The target is small nuclear ribonucleoprotein E from flowering plants (Mesangiospermae), a subunit of the spliceosomal Sm ring.

Target sequence: MASTKVQRIMTQPINLIFRFLQSKARIQIWLFEQKDLRIEGRIIGFDEYMNLVLDEAEEINIKKDTRKSLGRILLKGDNITLMMNTGK

Starting antibody Fv: VH: QVQLQQSGPRLVRPSQTLSLTCAISGDSLTSTLIAWSWIRQSPSRGLEWLGRTAYFDEWYNDYAVSVKSRITVNPDTSRNQFTLQLNSVTPEDTALYYCARARLRRFEYYFDYWGQGTLVTVSS VL: QSALTQPASVSGSPGQSITISCTGTSSDVSDELIVTWYQQHPDKAPKVLLYYHSIRPSGVSSRFSGSKSGNTASLTISGLQAEDQADYHCSSDVNNRYTVFGGGTKLTVL

This is the structural model for those sequences.
């Protein structure tokens, strides 16, 4: 029962990543065990472990309401908790 | 073992549609991290990527700018094959056509299995 | 027209080492150059030798090695053998959206 759900969850994230890459969506990413910082950017590449290359990336401090430009970054897939389309 | 078997006509007249089929065994069209591609080769242009189709919960297509207005790549999951349609051909479309499987590793697709090639001549 | 530039031909003698270059010539490929190498014998489909500059798929001889420096990738063939006489192609995948190929290099084994 639990193993079947785990398999479906693991394949769903890659489909979402591909959709964001194809649509050139600007996404906001919530980080594992980090409640004050989020990453925003556009996916321009990914690998088989769901590591992402993000372009025009920004670090967003939710508590301080500040943004810091990061340019092009690699984001490790195991740090990602949530991804959402910003609509931009 | 993955194998790609091509079929289709070898002679096409100018202004007609070039249609080729690539049948797959040993894999599925909907395999994750895989794209199904068409590549052609001529003495004047070398290897030229034309386009692909890939399944990530939906079918997505990407086409080379040089042929984007004339090309369609269609998957057929019931037959485990995919097709190339290239409309309004001219003699400059004369080439050896390959289908290929692209595997995504380390942020890139690379072509690990290729069809046998089909030499297509476009002439009157 | 190609965003990847290769020499048209190279030659070497049996037992020698030779190097084939592949240079990104546009901003799309030169900023994040990731190169795959293919070997193609006459009347045969290309066969992948290396991906990600230097990773050999299973079944590819360790005589083939690769490197990258800046916007130039290199394929090195050590212990050159007669059957290495073939065309060699580099390619790069751009943003997981499309592939570009170099013009190809004809290797002659003398």
């Amino acid at each position: 029962m639990a193993s079947t759900k785990v398999q479906r969850i693991m394949t769903q994230p890659i489909n979402l990543i591909f959709r964001f890459l194809q649509s050139k969506a600007r996404i906001q990413i919530w980080l594992f065990e980090q409640k004050d910082l989020r990453i925003e950017g556009r996916i321009i590449g990914f690998d088989e472990y769901m590591n992402l290359v993000l372009d025009e990336a920004e670090e967003i401090n939710i508590k301080k309401d500040t943004r810091k430009s990061l340019g092009r970054i690699l984001l490790k897939g195991d740090n990602i908790t949530l991804m959402m389309n910003t609509g931009k | 073992q993955v194998q790609l078997q091509q079929s289709g006509p070898r002679l096409v007249r100018p202004s007609q549609t070039l249609s080729l089929t690539c049948a797959i065994s040993g894999d599925s069209l909907t395999s994750t991290l895989i794209a199904w591609s068409w590549i052609r080769q001529s003495p004047s242009r070398g290897l030229e990527w034309l386009g692909r189709t890939a399944y990530f919960d939906e079918w997505y297509n990407d086409y080379a700018v040089s042929v984007k207005s004339r090309i369609t790549v269609n998957p057929d999951t019931s037959r485990n094959q995919f097709t190339l349609q290239l409309n309004s051909v001219t003699p400059e479309d004369t080439a050896l056509y390959y289908c290929a499987r692209a595997r995504l590793r380390r942020f890139e697709y690379y072509f690990d299995y290729w069809g046998q090639g089909t030499l297509v001549t476009v002439s009157s | 027209q190609s965003a990847l530039t290769q020499p048209a031909s190279v030659s070497g003698s049996p037992g020698q080492s030779i190097t084939i270059s592949c240079t990104g010539t546009s901003s799309d490929v030169s900023d994040e150059l990731i190169v795959t190498w293919y070997q193609q014998h006459p009347d045969k489909a290309p066969k992948v030798l290396l991906y990600y500059h230097s990773i050999r798929p299973s079944g590819v001889s360790s005589r083939f090695s690769g490197s990258k420096s800046g916007n130039t990738a290199s394929l090195t063939i050590s212990g050159l053998q007669a059957e290495d006489q073939a065309d060699y192609h580099c390619s790069s995948d751009v943003n997981n959206r499309y592939t570009v190929f170099g013009g190809g290099t004809k290797l002659t084994v003398l």

The site spans a helix bearing Ile14, Asn15, Phe18, Leu21 and Gln22, strands bearing Phe46, Asp47, Val53 and Leu74, and the loop residues Lys24 and Glu48. Antibody residues take the prefix H: (heavy) or L: (light), and unprefixed residues belong to the target. Numbering is sequential along each chain. All structures and binding changes are computed, and none is confirmed by measurement. Each round makes one substitution in the parent sequence, the best design so far.

Round 1 tests H:Tyr60His in CDR-H2, where the tyrosine lies against Phe18 and Gln22 of the target helix. The substitution is computed to be unfavorable, and tyrosine stays. Histidine keeps the Phe18 contact but loses Gln22, suggesting that the smaller ring cannot span both helical turns.

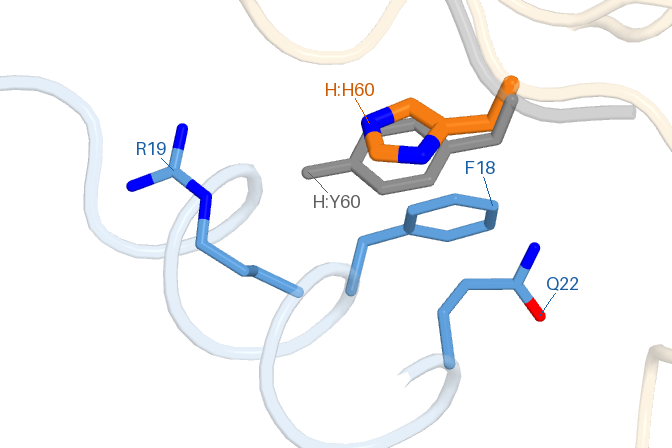
H:Tyr60His beside target Phe18, Arg19 and Gln22, with the old side chain gray, the new one orange and target residues blue. Here and below, any dashes link polar atoms that lie close in one sampled model; the text follows the consensus of the predictions, so the two can differ.

Round 2 makes H:Phe107Trp in CDR-H3. The phenylalanine sits among target Phe46, Asp47, Asn51, Leu52, Val53 and Leu74. The variant is far less likely to bind, by the model, and is dropped. It cannot be placed reliably on the target, so its contacts are unknown. The fused indole ring may be too bulky for this patch.

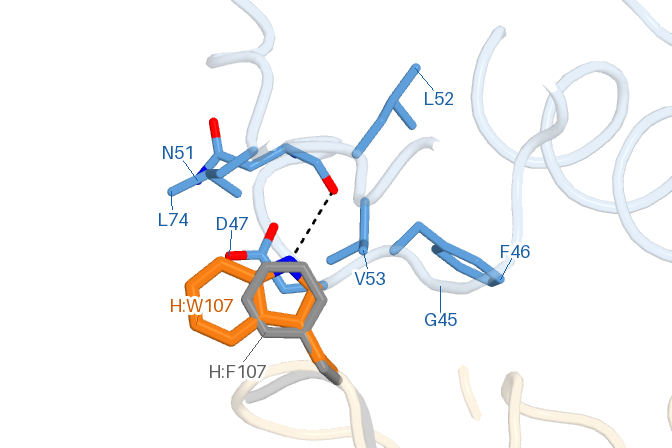
H:Phe107Trp with target Phe46, Asp47, Asn51, Val53 and Leu74.

Round 3 introduces H:Phe56Tyr in CDR-H2, where the ring touches target Ile14, Asn15, Phe18 and Phe46. The modelled interface improves, and the substitution enters the parent sequence. Tyrosine retains the three helix contacts and gives up Phe46, against which L:Asn96 now rests. A hydroxyl may suit this partly polar surface, but no new hydrogen bond appears to explain the gain.

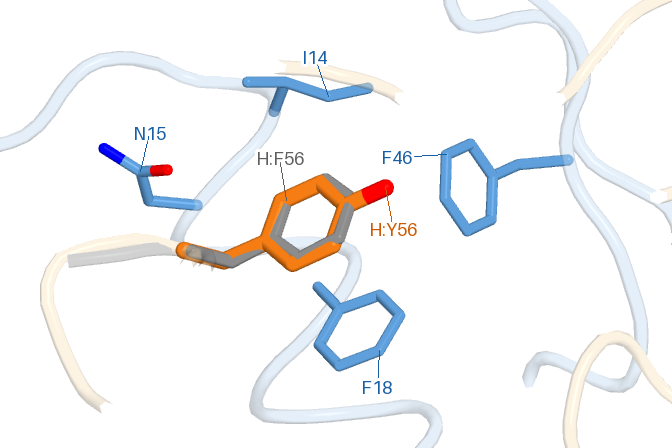
H:Phe56Tyr with target Ile14, Asn15, Phe18 and Phe46.

Round 4 tries L:Asn96Leu in CDR-L3. The asparagine contacts target Leu21 and Phe46 and hydrogen-bonds to the Phe46 backbone. The change is predicted to boost binding and is carried forward. Leucine touches the same two residues without the hydrogen bond, while L:Arg97 loses its contact with Leu21. A nonpolar side chain probably matches this hydrophobic pair well enough to outweigh the lost bond, since burying an amide means stripping away its water.

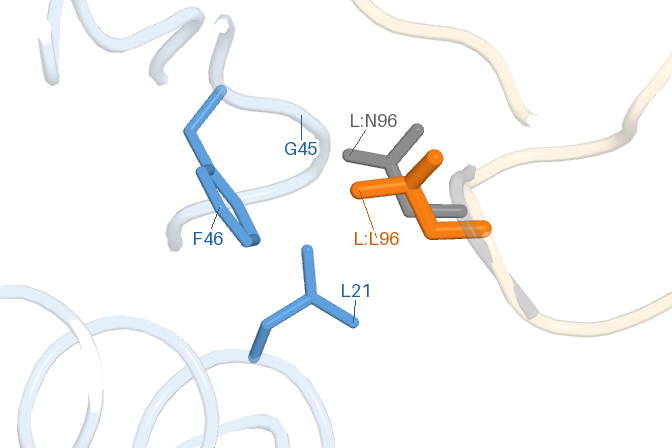
L:Asn96Leu with target Leu21, Gly45 and Phe46.

Round 5 tests H:Leu33His in CDR-H1, where leucine rests against target Ile14 and Glu48. The modelled interaction gets weaker, so leucine remains. Histidine reaches both residues, and H:Asp57 gains a hydrogen bond to target Thr11. The contacts alone do not explain the decline, though a polar ring may be a poorer partner for Ile14.

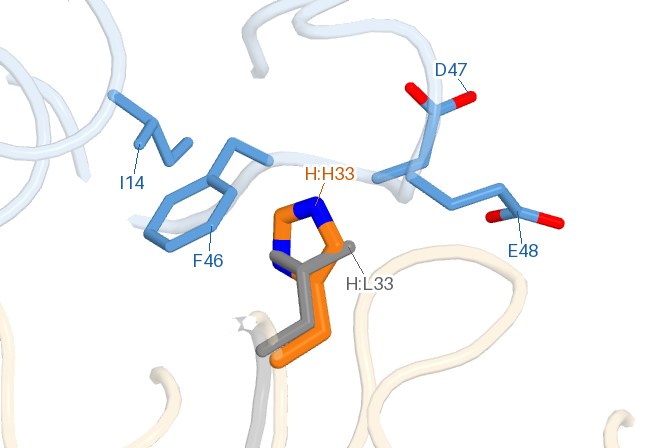
H:Leu33His with target Ile14, Phe46, Asp47 and Glu48.

Round 6 makes H:Leu33Val, replacing the same leucine between Ile14 and Glu48. The modelled interface deteriorates sharply, and the variant is set aside. Valine only grazes Ile14 and misses Glu48, while H:Arg105 trades its packing against Glu48 for a salt bridge. Taken with the histidine result, this suggests that the position needs both reach and nonpolar character.

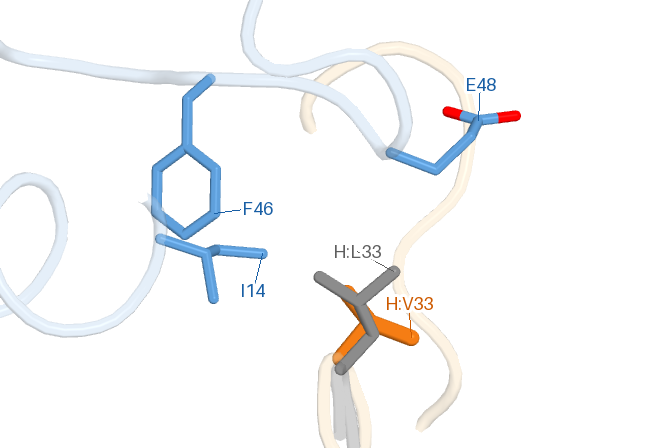
H:Leu33Val with target Ile14, Phe46 and Glu48.

Round 7 introduces H:Arg106Lys in CDR-H3, at a residue whose backbone hydrogen-bonds to target Glu48. Predicted binding is essentially unchanged, and the parent sequence keeps arginine. Lysine makes the same bond, as expected for a main-chain contact, and also preserves the positive charge.

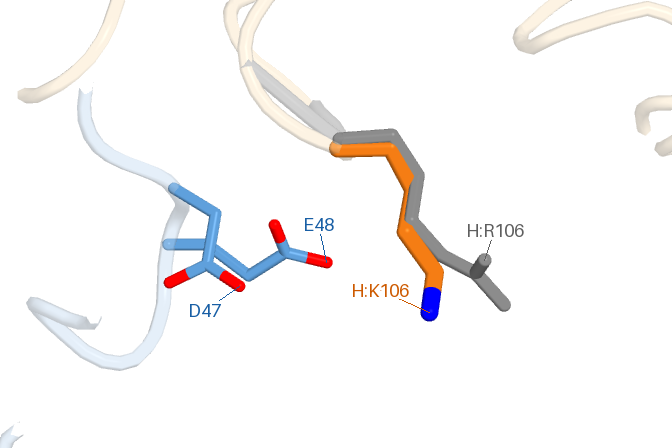
H:Arg106Lys with target Asp47 and Glu48.

Round 8 tries H:Glu108Ala, at a CDR-H3 glutamate with no persistent target contact. This is computed to be favorable, and alanine joins the parent sequence. It makes no lasting contact either, so the cause is unclear. Removing a negative charge from a loop that faces target Asp47 and Glu48 may ease long-range repulsion, or alanine may favor the loop's bound shape.

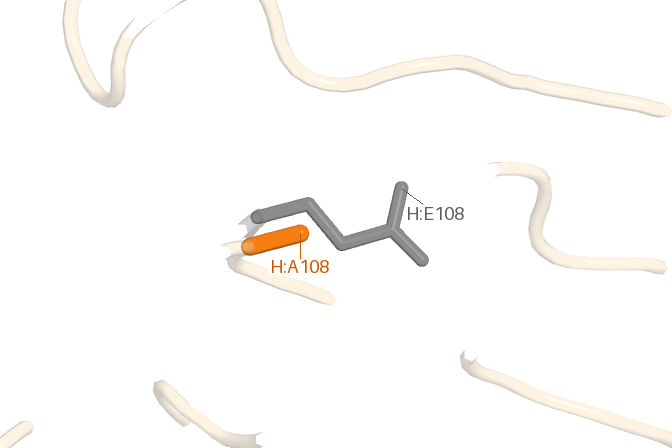
H:Glu108Ala, with no target residue near enough to draw.

Round 9 tests the reversal H:Tyr56Phe, where tyrosine touches target Ile14, Asn15 and Phe18. The variant is about as likely to bind, by the model, and tyrosine is retained. Phenylalanine contacts Asn15 and Phe18 but not Ile14. This tempers round 3: any advantage of the hydroxyl seems to depend on the surrounding sequence.

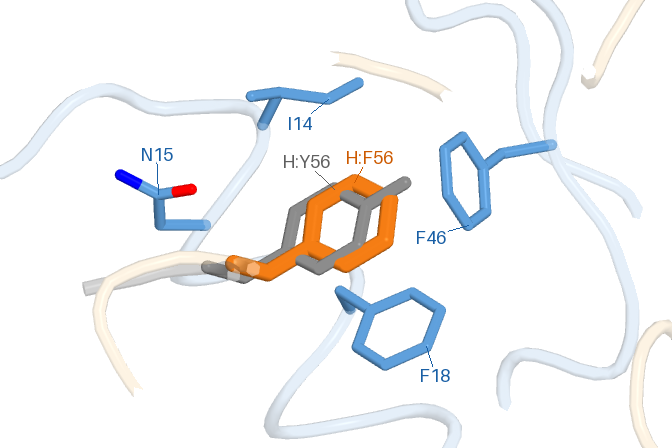
H:Tyr56Phe with target Ile14, Asn15, Phe18 and Phe46.

Round 10 makes L:Asp28Glu in CDR-L1, where aspartate has no stable contact with the target. The modelled interaction holds level, and the parent sequence stands. Glutamate also finds no regular partner, so lengthening this acid probably has little to act on.

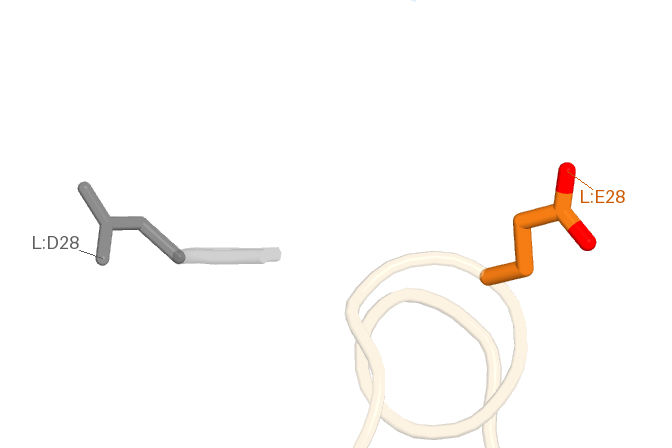
L:Asp28Glu, with the old binder overlaid on the new pose and no target residue near enough to draw.

Round 11 introduces L:Glu32Tyr, also in CDR-L1. The glutamate lies against target Arg72 and forms a salt bridge with it. The substitution is computed to be roughly neutral and is not adopted. Tyrosine contacts target Val53 instead, and this hydrophobic contact may offset the lost charge pair.

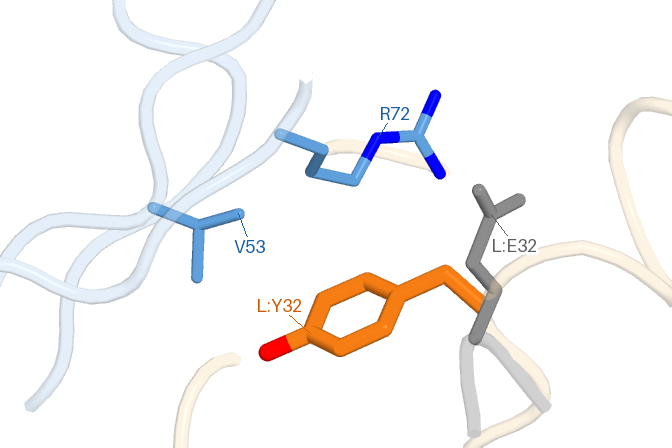
L:Glu32Tyr with target Val53 and Arg72.

Round 12 tries H:Arg105Asn in CDR-H3, where arginine lies against target Glu48. It is predicted to diminish binding, so arginine stays. Asparagine hydrogen-bonds to Glu48, but the framework residue H:Asp62 loses its hydrogen bond to target Gln22. A short, neutral side chain apparently cannot replace a long, positive one beside this acidic loop.

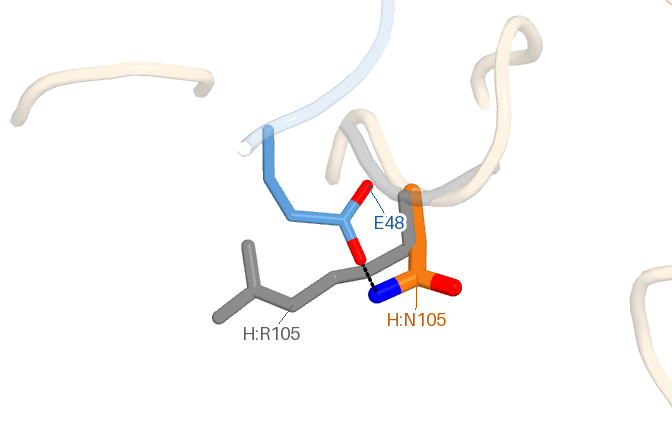
H:Arg105Asn with target Glu48.

Round 13 tests H:Arg105Gly, removing that same side chain from beside Glu48. The modelled interface deteriorates, and the parent sequence is unchanged. Glycine makes no consistent contact, and the backbone bond from H:Arg106 to Glu48 disappears. Both replacements of this arginine sacrifice length and charge, the likely shared cause, and glycine may also loosen the loop.

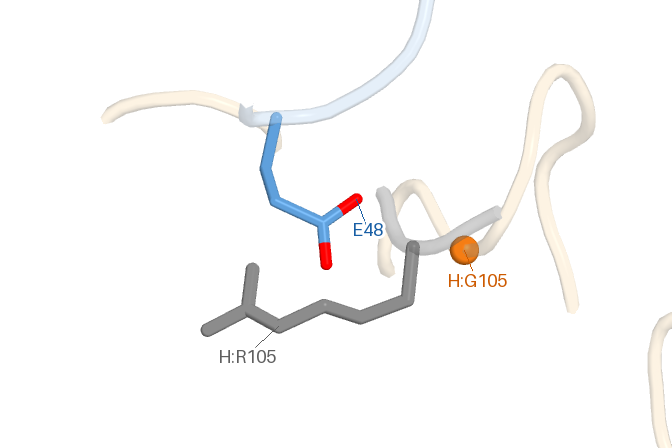
H:Arg105Gly with target Glu48.

Round 14 makes H:Phe107Arg. In the parent sequence, the ring contacts target Phe46, Asp47, Asn51, Val53 and Leu74. The modelled interaction gets much weaker, and phenylalanine is kept. The antibody shifts on the target, with arginine touching Leu21, bonding to its backbone and lying against the similarly charged Lys24. H:Leu33 and H:Tyr56 pick up Phe46 and H:Thr32 meets Glu48, but H:Leu33 loses Glu48, H:Tyr56 loses Asn15 and H:Tyr60 loses Gln22. The largely hydrophobic strand patch probably accommodates a charge poorly. Together with the tryptophan result, this points to a need for a nonpolar group of limited size.

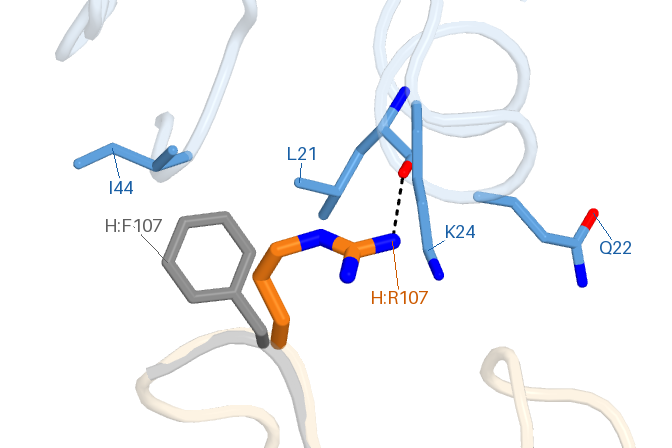
H:Phe107Arg with target Leu21, Gln22, Lys24 and Ile44, the old binder overlaid on the new pose.

Round 15 introduces L:Arg97Leu in CDR-L3. The arginine touches and hydrogen-bonds to target Gln22, but sits near the positive Lys24. Predicted binding hardly moves, and arginine remains. Leucine only brushes Leu21, Gln22 and Lys24, so relief from repulsion may be cancelled by the lost bond.

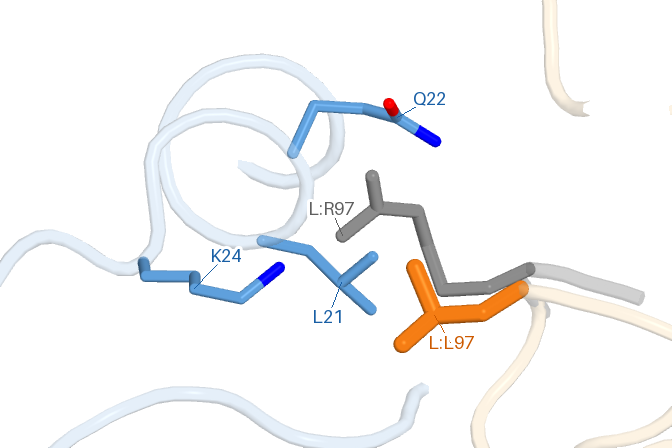
L:Arg97Leu with target Leu21, Gln22 and Lys24.

The highest-ranked design of the series carries H:Phe56Tyr, H:Glu108Ala and L:Asn96Leu. By the model, it is far more likely to bind than the starting antibody, and its interface is predicted with confidence.

Final sequence: VH: QVQLQQSGPRLVRPSQTLSLTCAISGDSLTSTLIAWSWIRQSPSRGLEWLGRTAYYDEWYNDYAVSVKSRITVNPDTSRNQFTLQLNSVTPEDTALYYCARARLRRFAYYFDYWGQGTLVTVSS VL: QSALTQPASVSGSPGQSITISCTGTSSDVSDELIVTWYQQHPDKAPKVLLYYHSIRPSGVSSRFSGSKSGNTASLTISGLQAEDQADYHCSSDVNLRYTVFGGGTKLTVL

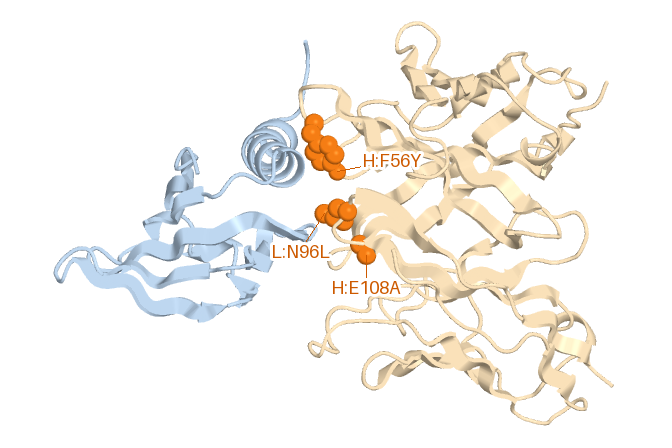
The whole final complex, with the target pale blue, the binder pale orange and side chains that differ from the start as orange spheres.

The predictions favor a binder that covers the target's hydrophobic surface with closely sized nonpolar side chains: H:Phe107 on the strand patch around Phe46, Val53 and Leu74, H:Leu33 reaching Ile14, and L:Leu96 against Leu21 and Phe46. Along the helix they favor aromatic rings, with H:Tyr60 spanning Phe18 to Gln22 and either tyrosine or phenylalanine at H:56. Near the acidic Asp47 and Glu48, they prefer the long, positive H:Arg105, a backbone hydrogen bond from H:106, and alanine over glutamate at H:108. Positions H:106, L:28, L:32 and L:97 each tolerate the one alternative tried.

The changes to avoid most, by the model, are extra bulk or charge at H:107 and a shorter side chain at H:33, followed by histidine at H:33 or H:60 and short, neutral residues at H:105. A new hydrogen bond or salt bridge is by itself a poor guide here, since several variants gain one while their predicted binding falls.